# Designing a minibinder for an archaeal winged helix protein

This site asks a binder to cover a hydrophobic helical surface while accommodating the charges and exposed backbone around it. The target is a winged helix DNA-binding protein from a Nitrososphaerota archaeon, possibly a single domain of it, and the binder is a helical protein of 87 residues. Every structure here is predicted, and every binding outcome is computed from those structures, not measured.

Target sequence: MSKQKYRSEIGIVLDILNLLESGGQDGVIISAISRTANESYNSVNQRCQKLVKGGLITHERNSKNCRYAITEKGIKFAAVLRQFADTVKLLDIRY

Starting binder: DDDAEDEILEELARESDPAFRSLVKDLLFDEIRRLIRRYLRSGRKRRRLARLFDRDLRRVASKSDAVVRLFRLFRRFVRRIARLARQ

Predicted structure:
Amino acid sequence: MSKQKYRSEIGIVLDILNLLESGGQDGVIISAISRTANESYNSVNQRCQKLVKGGLITHERNSKNCRYAITEKGIKFAAVLRQFADTVKLLDIRY
Amino acid sequence: DDDAEDEILEELARESDPAFRSLVKDLLFDEIRRLIRRYLRSGRKRRRLARLFDRDLRRVASKSDAVVRLFRLFRRFVRRIARLARQ
């Protein structure tokens, strides 16, 4: 019997924010975000829309494809999330 | 350390709006639910702890410094999950 791999919600959001940080001012297309998050287009789109609404990323209208770029608030939030992701990761390491 | 972490959290709280507070609330709620399912074997313990977190989450979300309080609440419940998982 195979088990579903555990995916930290904080870890997923952090992976997305880290990717966007590396993409700089040009931003990152949603297909790259989908691959990083290992989530479907629809799930990633819904997640990115929430991040935009929270002011953590912006939707860039540079092209036909959806691009997202991180904001200064998003960079700060990623720093906080990194600390809490380490807390969750330590729990997993112990078992 | 704790002082540096509080400073960053305070800065985020000053930049917060209802949408950001809701995002933080939902993210941490989903994470605690997944941790409970991942690490607690008893259905009774799972349901009890989920109810306690939801109650405390609602109380915290009504405060003016909700973002800081949400992260502190999250840290407390992660530690509680760890203790219960070892029993």

Each step mutates the working design, the best binder so far. Mutated positions are always the binder's, and their contact partners are the target's.

## The central helices and the Tyr6–Ile10 segment

Step 1 changes phenylalanine 74 to valine and alanine 82 to lysine. Binder Phe74, on helix 4, packs against Ile10, Phe84 and Val88, while Ala82 grazes Leu91 and Tyr95. The pair lowers predicted affinity. Valine reaches only Phe84 and lysine barely meets Leu91, so lost hydrophobic coverage is a likely cause.

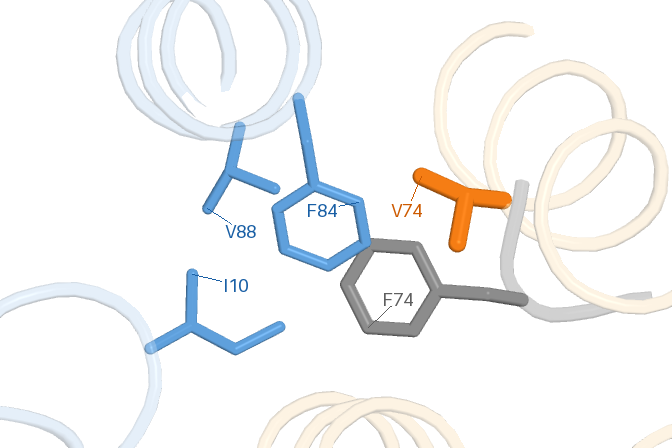
Phenylalanine 74 to valine near target Ile10, Phe84 and Val88, with the old side chain gray, the new one orange and target residues blue. Throughout, dashed lines are the polar contacts of just the one model drawn; the discussion ignores those that don't recur across predictions.

Step 2 changes glutamate 15 to tyrosine, glutamate 31 to isoleucine, leucine 35 to tyrosine and arginine 75 to leucine. Binder Glu15 engages Lys73 and Lys76, Leu35 touches Tyr6, Val88 and Leu91, and Arg75 rests on Phe84. Glu31, on helix 2, hydrogen-bonds to Tyr6, Ser8 and the backbone of Glu9 and Ile10. The modelled complex seems far more loosely bound. No reliable placement emerges, but isoleucine's side chain cannot make those hydrogen bonds, which may contribute.

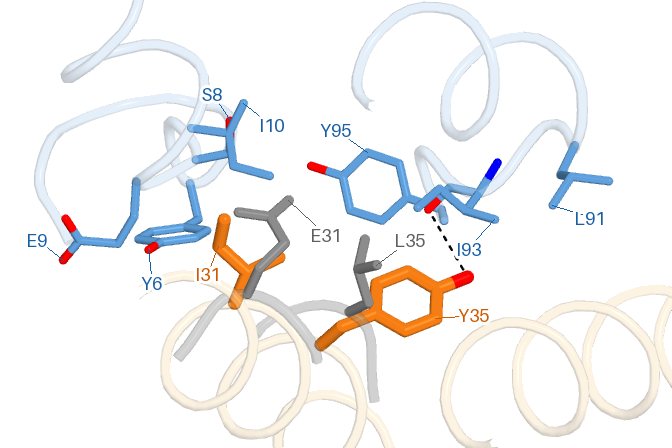
Glutamate 31 to isoleucine and leucine 35 to tyrosine near target Tyr6, Ser8, Glu9, Ile10 and Leu91.

Step 3 changes phenylalanine 20 to tryptophan and leucine 27 to tyrosine, both on helix 2. Binder Phe20 lies against Gly54, Leu56, Lys73 and Phe77, and Leu27 against Glu9, Ile10, Phe77 and Leu81. The binder is now predicted to bind much more weakly. Tryptophan keeps the same partners, whereas tyrosine leaves Ile10, Phe77 and Leu81 for Val13 and Leu51. Its polar-tipped ring may fit leucine's pocket poorly.

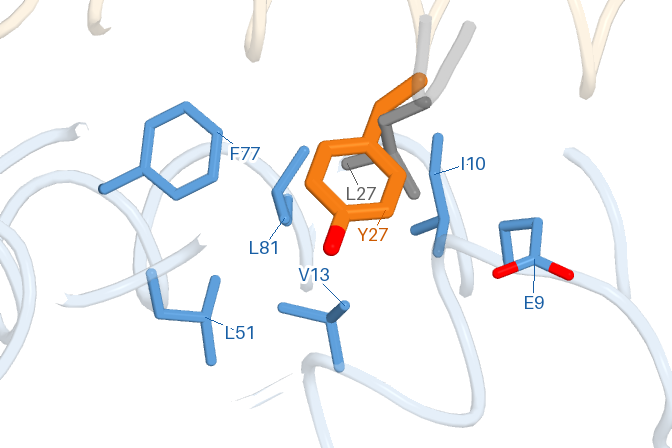
Leucine 27 to tyrosine among target Glu9, Ile10, Val13, Leu51, Phe77 and Leu81.

## The Asp92 rim and neighboring surfaces

Step 4 changes arginine 34 to glycine and tyrosine 39 to arginine. Binder Arg34 touches Tyr6, bonds to the Arg7 backbone and pairs with Glu9. Tyr39 packs on Leu91 and Tyr95 and hydrogen-bonds to Asp92. Computed binding strength stays about level, and the working design stands. Glycine gives up nearly all contact, but Arg39 forms a salt bridge with Asp92, possibly compensating.

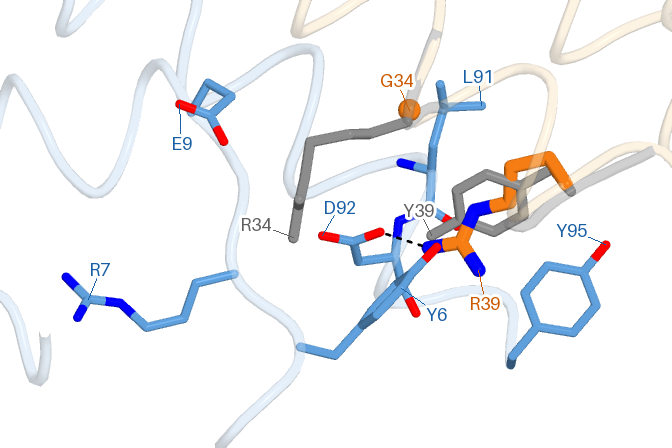
Arginine 34 to glycine and tyrosine 39 to arginine near target Tyr6, Arg7, Glu9 and Asp92.

Step 5 changes glutamate 15 to glutamine, alanine 19 to methionine, tyrosine 39 to lysine and phenylalanine 71 to tyrosine. Binder Glu15 pairs with Lys76, Ala19 skims Lys53 and Gly54, Tyr39 bonds to Asp92, and Phe71 covers Phe77, Val80, Leu81 and Phe84. Relative to the working design, predicted binding is impaired. Lys39 pairs with Asp92 and Met19 reaches Lys53, but Gln15 loses the salt bridge and Tyr71 retains only Phe84. Those losses may outweigh the gains.

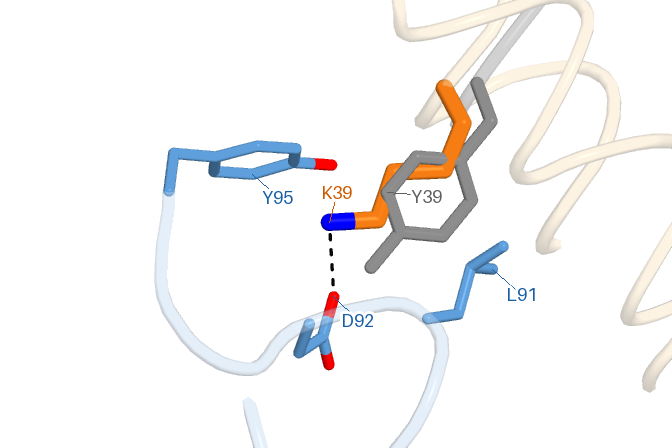
Tyrosine 39 to lysine beside target Leu91, Asp92 and Tyr95.

Step 6 changes glutamate 5 to proline, leucine 23 to histidine, leucine 35 to aspartate and arginine 86 to glutamate. Binder Glu5 touches Gln83, and Arg86 rests on Tyr95 near Arg94. Leu23 contacts Leu51, Leu56 and Phe77, and Leu35 contacts Tyr6, Val88 and Leu91. With these mutations, we see far looser predicted binding. The binder's position becomes uncertain, plausibly because polar groups replace leucines on nonpolar surfaces.

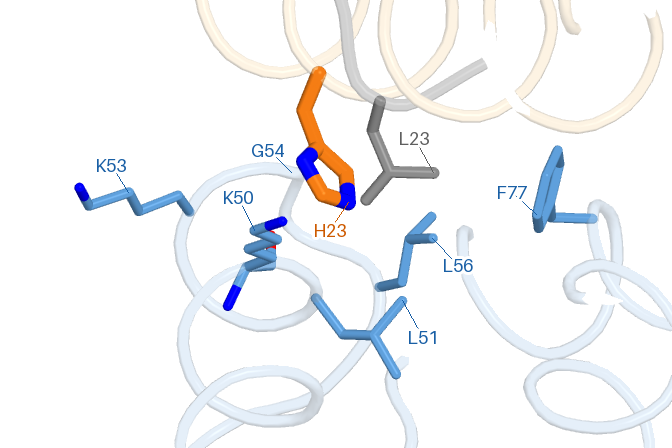
Leucine 23 to histidine near target Leu51, Leu56 and Phe77.

Step 7 changes aspartate 6 to glutamine and tyrosine 39 to histidine. Binder Asp6 has no lasting partner, while Tyr39 meets Leu91, Asp92 and Tyr95. The pair raises predicted affinity and enters the working design. Gln6 stays clear of the target, and His39 keeps both the Leu91 packing and the Asp92 hydrogen bond. Binder Arg34 switches its salt bridge from Glu9 to Asp92, and Arg38 gains a bond to the Asp92 backbone. The smaller ring may let these groups gather, though its effect is not isolated.

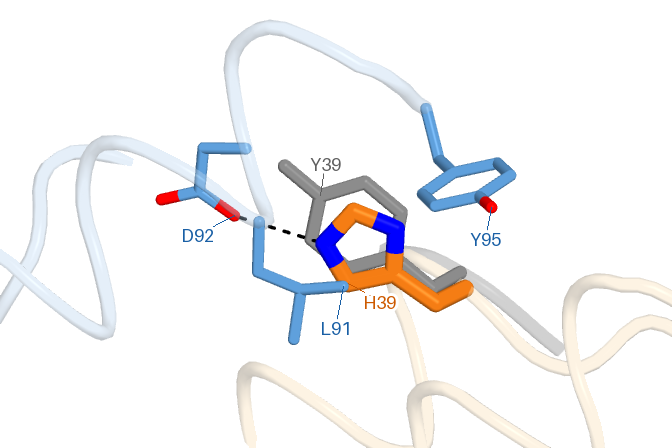
Tyrosine 39 to histidine beside target Leu91, Asp92 and Tyr95.

## The Phe77 face and its borders

Step 8 changes leucine 12 to lysine, glutamate 15 to leucine, glutamate 31 to glycine and arginine 86 to isoleucine. Binder Leu12, on helix 1, packs on Lys76 and Phe77, Glu15 pairs with Lys76, Glu31 bonds to the Ser8–Ile10 stretch, and Arg86 touches Tyr95. The complex seems much more loosely bound in the prediction. No dependable arrangement appears. Removing the Glu31 side chain and adding positive charge beside Lys76 are both plausible causes.

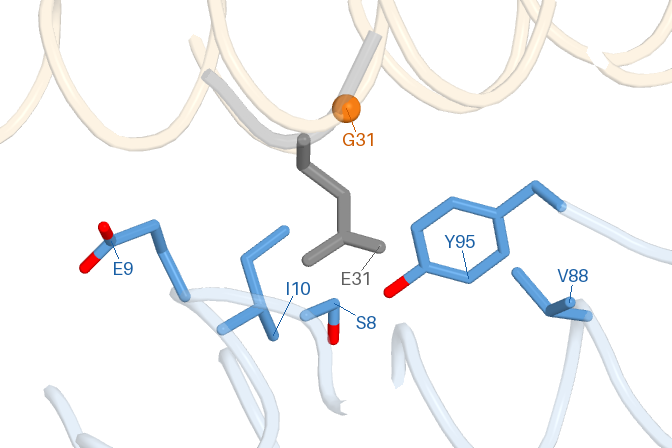
Glutamate 31 to glycine near target Ser8, Glu9 and Ile10.

Step 9 changes leucine 9 to alanine, leucine 12 to isoleucine, arginine 38 to proline and arginine 75 to alanine. Binder Leu9 touches Val80, Leu12 touches Lys76 and Phe77, Arg38 bonds to Asp92, and Arg75 rests on Phe84. The variant is expected to bind far more weakly. Ile12 keeps its partners and adds Val80, but Ala9 barely reaches the target, and Pro38 and Ala75 lose contact. Proline may also distort helix 2.

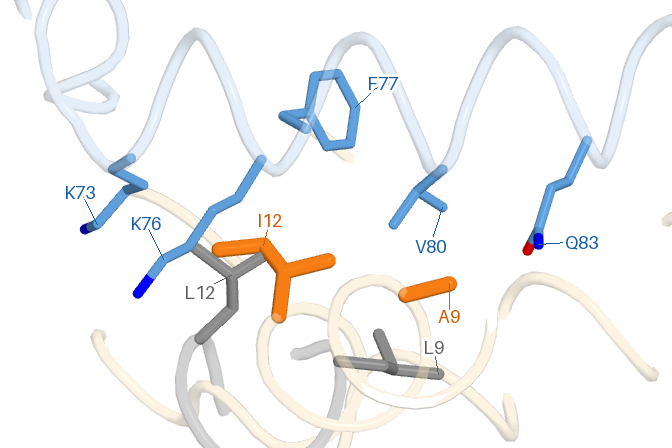
Leucine 9 to alanine and leucine 12 to isoleucine near target Lys76, Phe77 and Val80.

Step 10 changes alanine 19 to valine and valine 24 to leucine. Binder Ala19 touches Lys53, and Val24 touches Phe77. Predicted binding strength holds roughly steady, so neither mutation is kept. Val19 meets Gly54 and Leu24 adds Phe84, but the binder shifts and its Ile8 and Leu9 leave Val80. The extra bulk apparently trades one patch of packing for another.

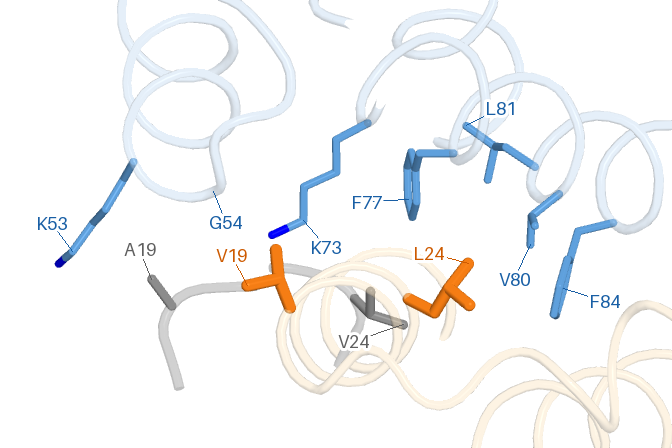
Alanine 19 to valine and valine 24 to leucine near target Lys53, Gly54, Phe77 and Phe84.

Step 11 changes glutamate 31 to asparagine and histidine 39 to isoleucine. Binder Glu31 bonds to Ser8 and the Glu9 and Ile10 backbone, and His39 to Asp92. Carrying both, the binder is severely impaired in computed binding. Asn31 bonds to Tyr95 instead, Ile39 moves to Ile93, and binder Arg34 and Arg38 lose bonds to Asp92. Disrupting both polar networks probably explains the drop.

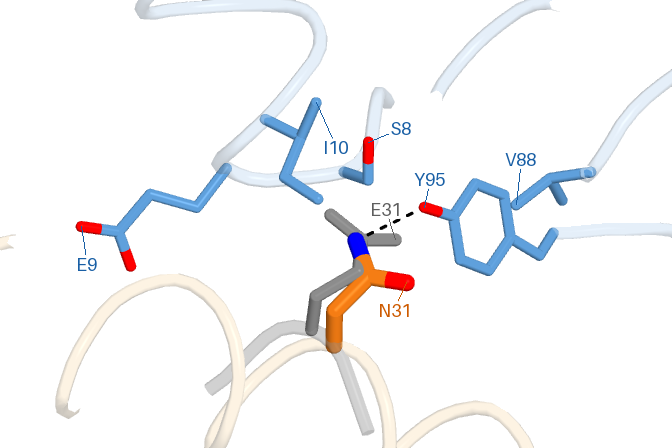
Glutamate 31 to asparagine near target Ser8, Glu9, Ile10 and Tyr95.

## Around Glu9 and across to helix 1

Step 12 changes aspartate 17 to threonine, aspartate 30 to arginine, aspartate 65 to methionine and alanine 82 to glycine. Binder Asp30 sits against the like-charged Glu9. Asp17 brushes Lys73, Ala82 brushes Leu91, and Asp65 has no steady partner. Introducing these gives tighter predicted binding, and all four are carried forward. Arg30 forms a salt bridge with Glu9, despite lying near Arg47 and Lys50, while the others gain no contacts. Turning repulsion into attraction is the likeliest explanation, although it is not tested alone.

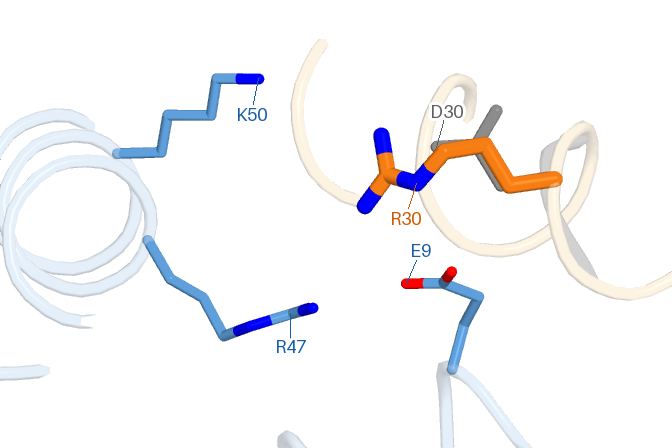
Aspartate 30 to arginine among target Glu9, Arg47 and Lys50.

Step 13 changes glutamate 5 to threonine, glutamate 31 to phenylalanine, arginine 34 to tyrosine and aspartate 56 to glutamate. Binder Glu5 touches Gln83, Glu31 bonds to Ser8–Ile10, Arg34 bonds to the Tyr6 backbone and Asp92, and Asp56 has no regular contact. The set sharply lowers predicted affinity. Thr5 and Glu56 behave as before. Both new rings pack on Ser8 and Tyr95, but packing seems a poor substitute for the lost polar bonds.

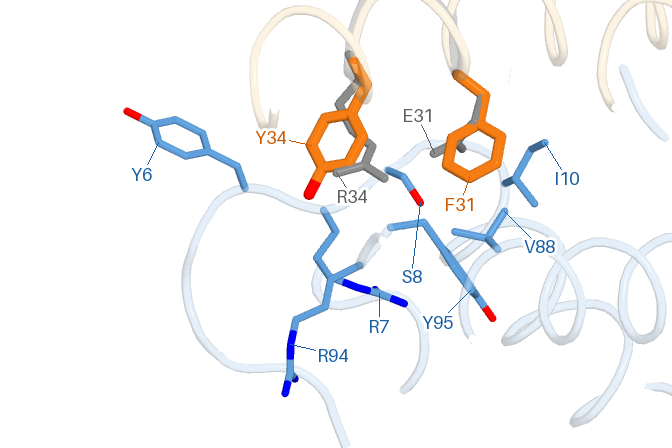
Glutamate 31 to phenylalanine and arginine 34 to tyrosine near target Tyr6, Ser8, Ile10 and Tyr95.

Step 14 changes leucine 27 to phenylalanine and alanine 85 to glycine. Binder Leu27 contacts Glu9, Ile10, Val13 and Phe77, and Ala85 grazes Tyr95. The modelled complex seems more loosely bound. Phe27 keeps those partners and adds Leu81, yet Gly85 loses touch and binder Arg34 loses its bonds to Tyr6 and Asp92. The ring may nudge helix 2, though the contacts do not establish this.

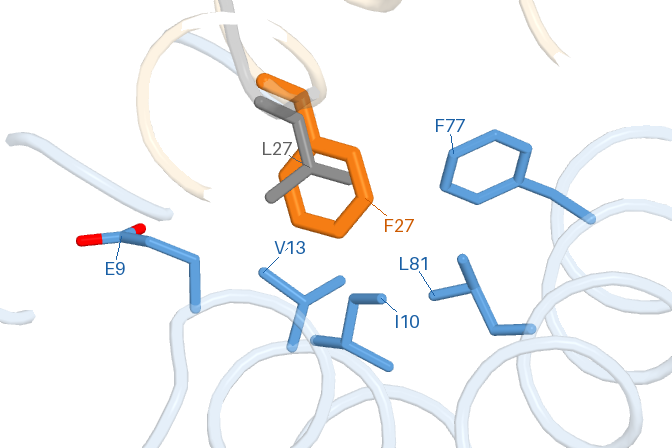
Leucine 27 to phenylalanine among target Glu9, Ile10, Val13, Phe77 and Leu81.

Step 15 changes aspartate 2 to tyrosine, glutamate 15 to leucine, leucine 27 to glycine and phenylalanine 71 to leucine. Binder Asp2 and Glu15 only skim Gln83 and Lys73, respectively. Leu27 fills its pocket beside Ile10 and Phe77, and Phe71 covers Phe77, Leu81 and Phe84. The binder is predicted to bind far more weakly. It finds no convincing position, perhaps because shrinking both central side chains hollows out the interface.

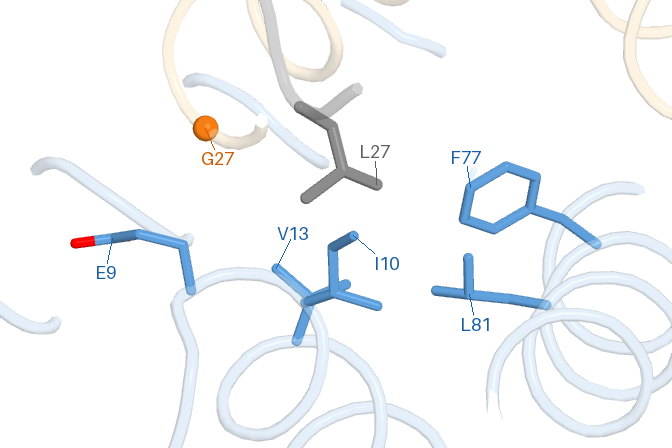
Leucine 27 to glycine near target Ile10, Val13, Phe77 and Leu81.

Step 16 changes leucine 9 to tyrosine and leucine 12 to glutamate. Binder Leu9 touches Val80, and Leu12 lies against Lys73, Lys76 and Phe77. Computed binding strength shrinks greatly. Neither replacement holds contact, and binder Glu11 loses its salt bridge with Lys76. Despite the nearby lysines, this surface seems to suit nonpolar packing better than another carboxylate.

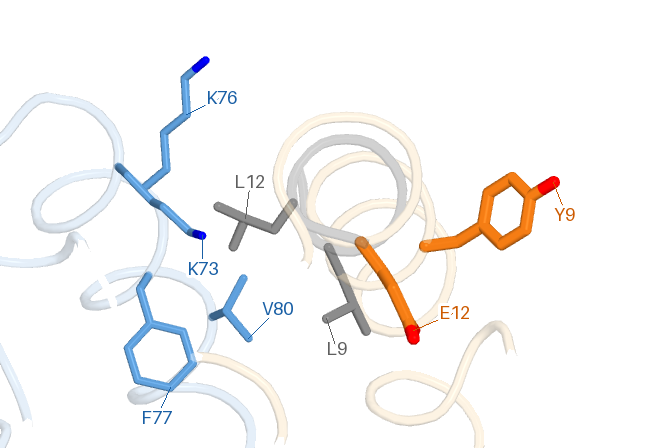
Leucine 9 to tyrosine and leucine 12 to glutamate near target Lys73, Lys76, Phe77 and Val80.

## What the target asks of a binder

The best design comes from step 12 and combines Gln6, Thr17, Arg30, His39, Met65 and Gly82. Its interface is modelled with confidence, and its predicted binding is far stronger than the starting binder's.

Final binder: DDDAEQEILEELARESTPAFRSLVKDLLFREIRRLIRRHLRSGRKRRRLARLFDRDLRRVASKSMAVVRLFRLFRRFVRRIGRLARQ

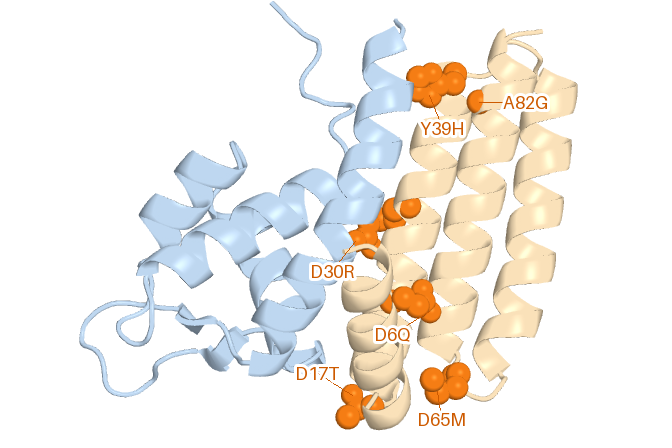
The final complex, with the target pale blue, the binder pale orange and side chains that differ from the start as orange spheres.

Because mutations always come in groups, preferences at single positions remain inferences. The predictions favor a closely fitted hydrophobic center: binder Leu9, Leu12, Phe20, Leu23 and Leu27 around target Phe77 and Val80, with binder Phe71 and Phe74 over target Phe84 and Leu35 on target Val88.

At the edges, they favor binder Glu31 hydrogen-bonding to target Ser8 and the adjoining backbone, and binder Arg30 pairing with target Glu9. Target Asp92 appears best served by a compact polar ring at binder position 39, supported by arginines at 34 and 38, although Arg34 is not indispensable.

The predictions argue against replacing Glu31, putting an aromatic ring or glycine at position 27, shrinking the helix 4 phenylalanines, placing proline in helix 2, or swapping interface leucines for polar or charged side chains.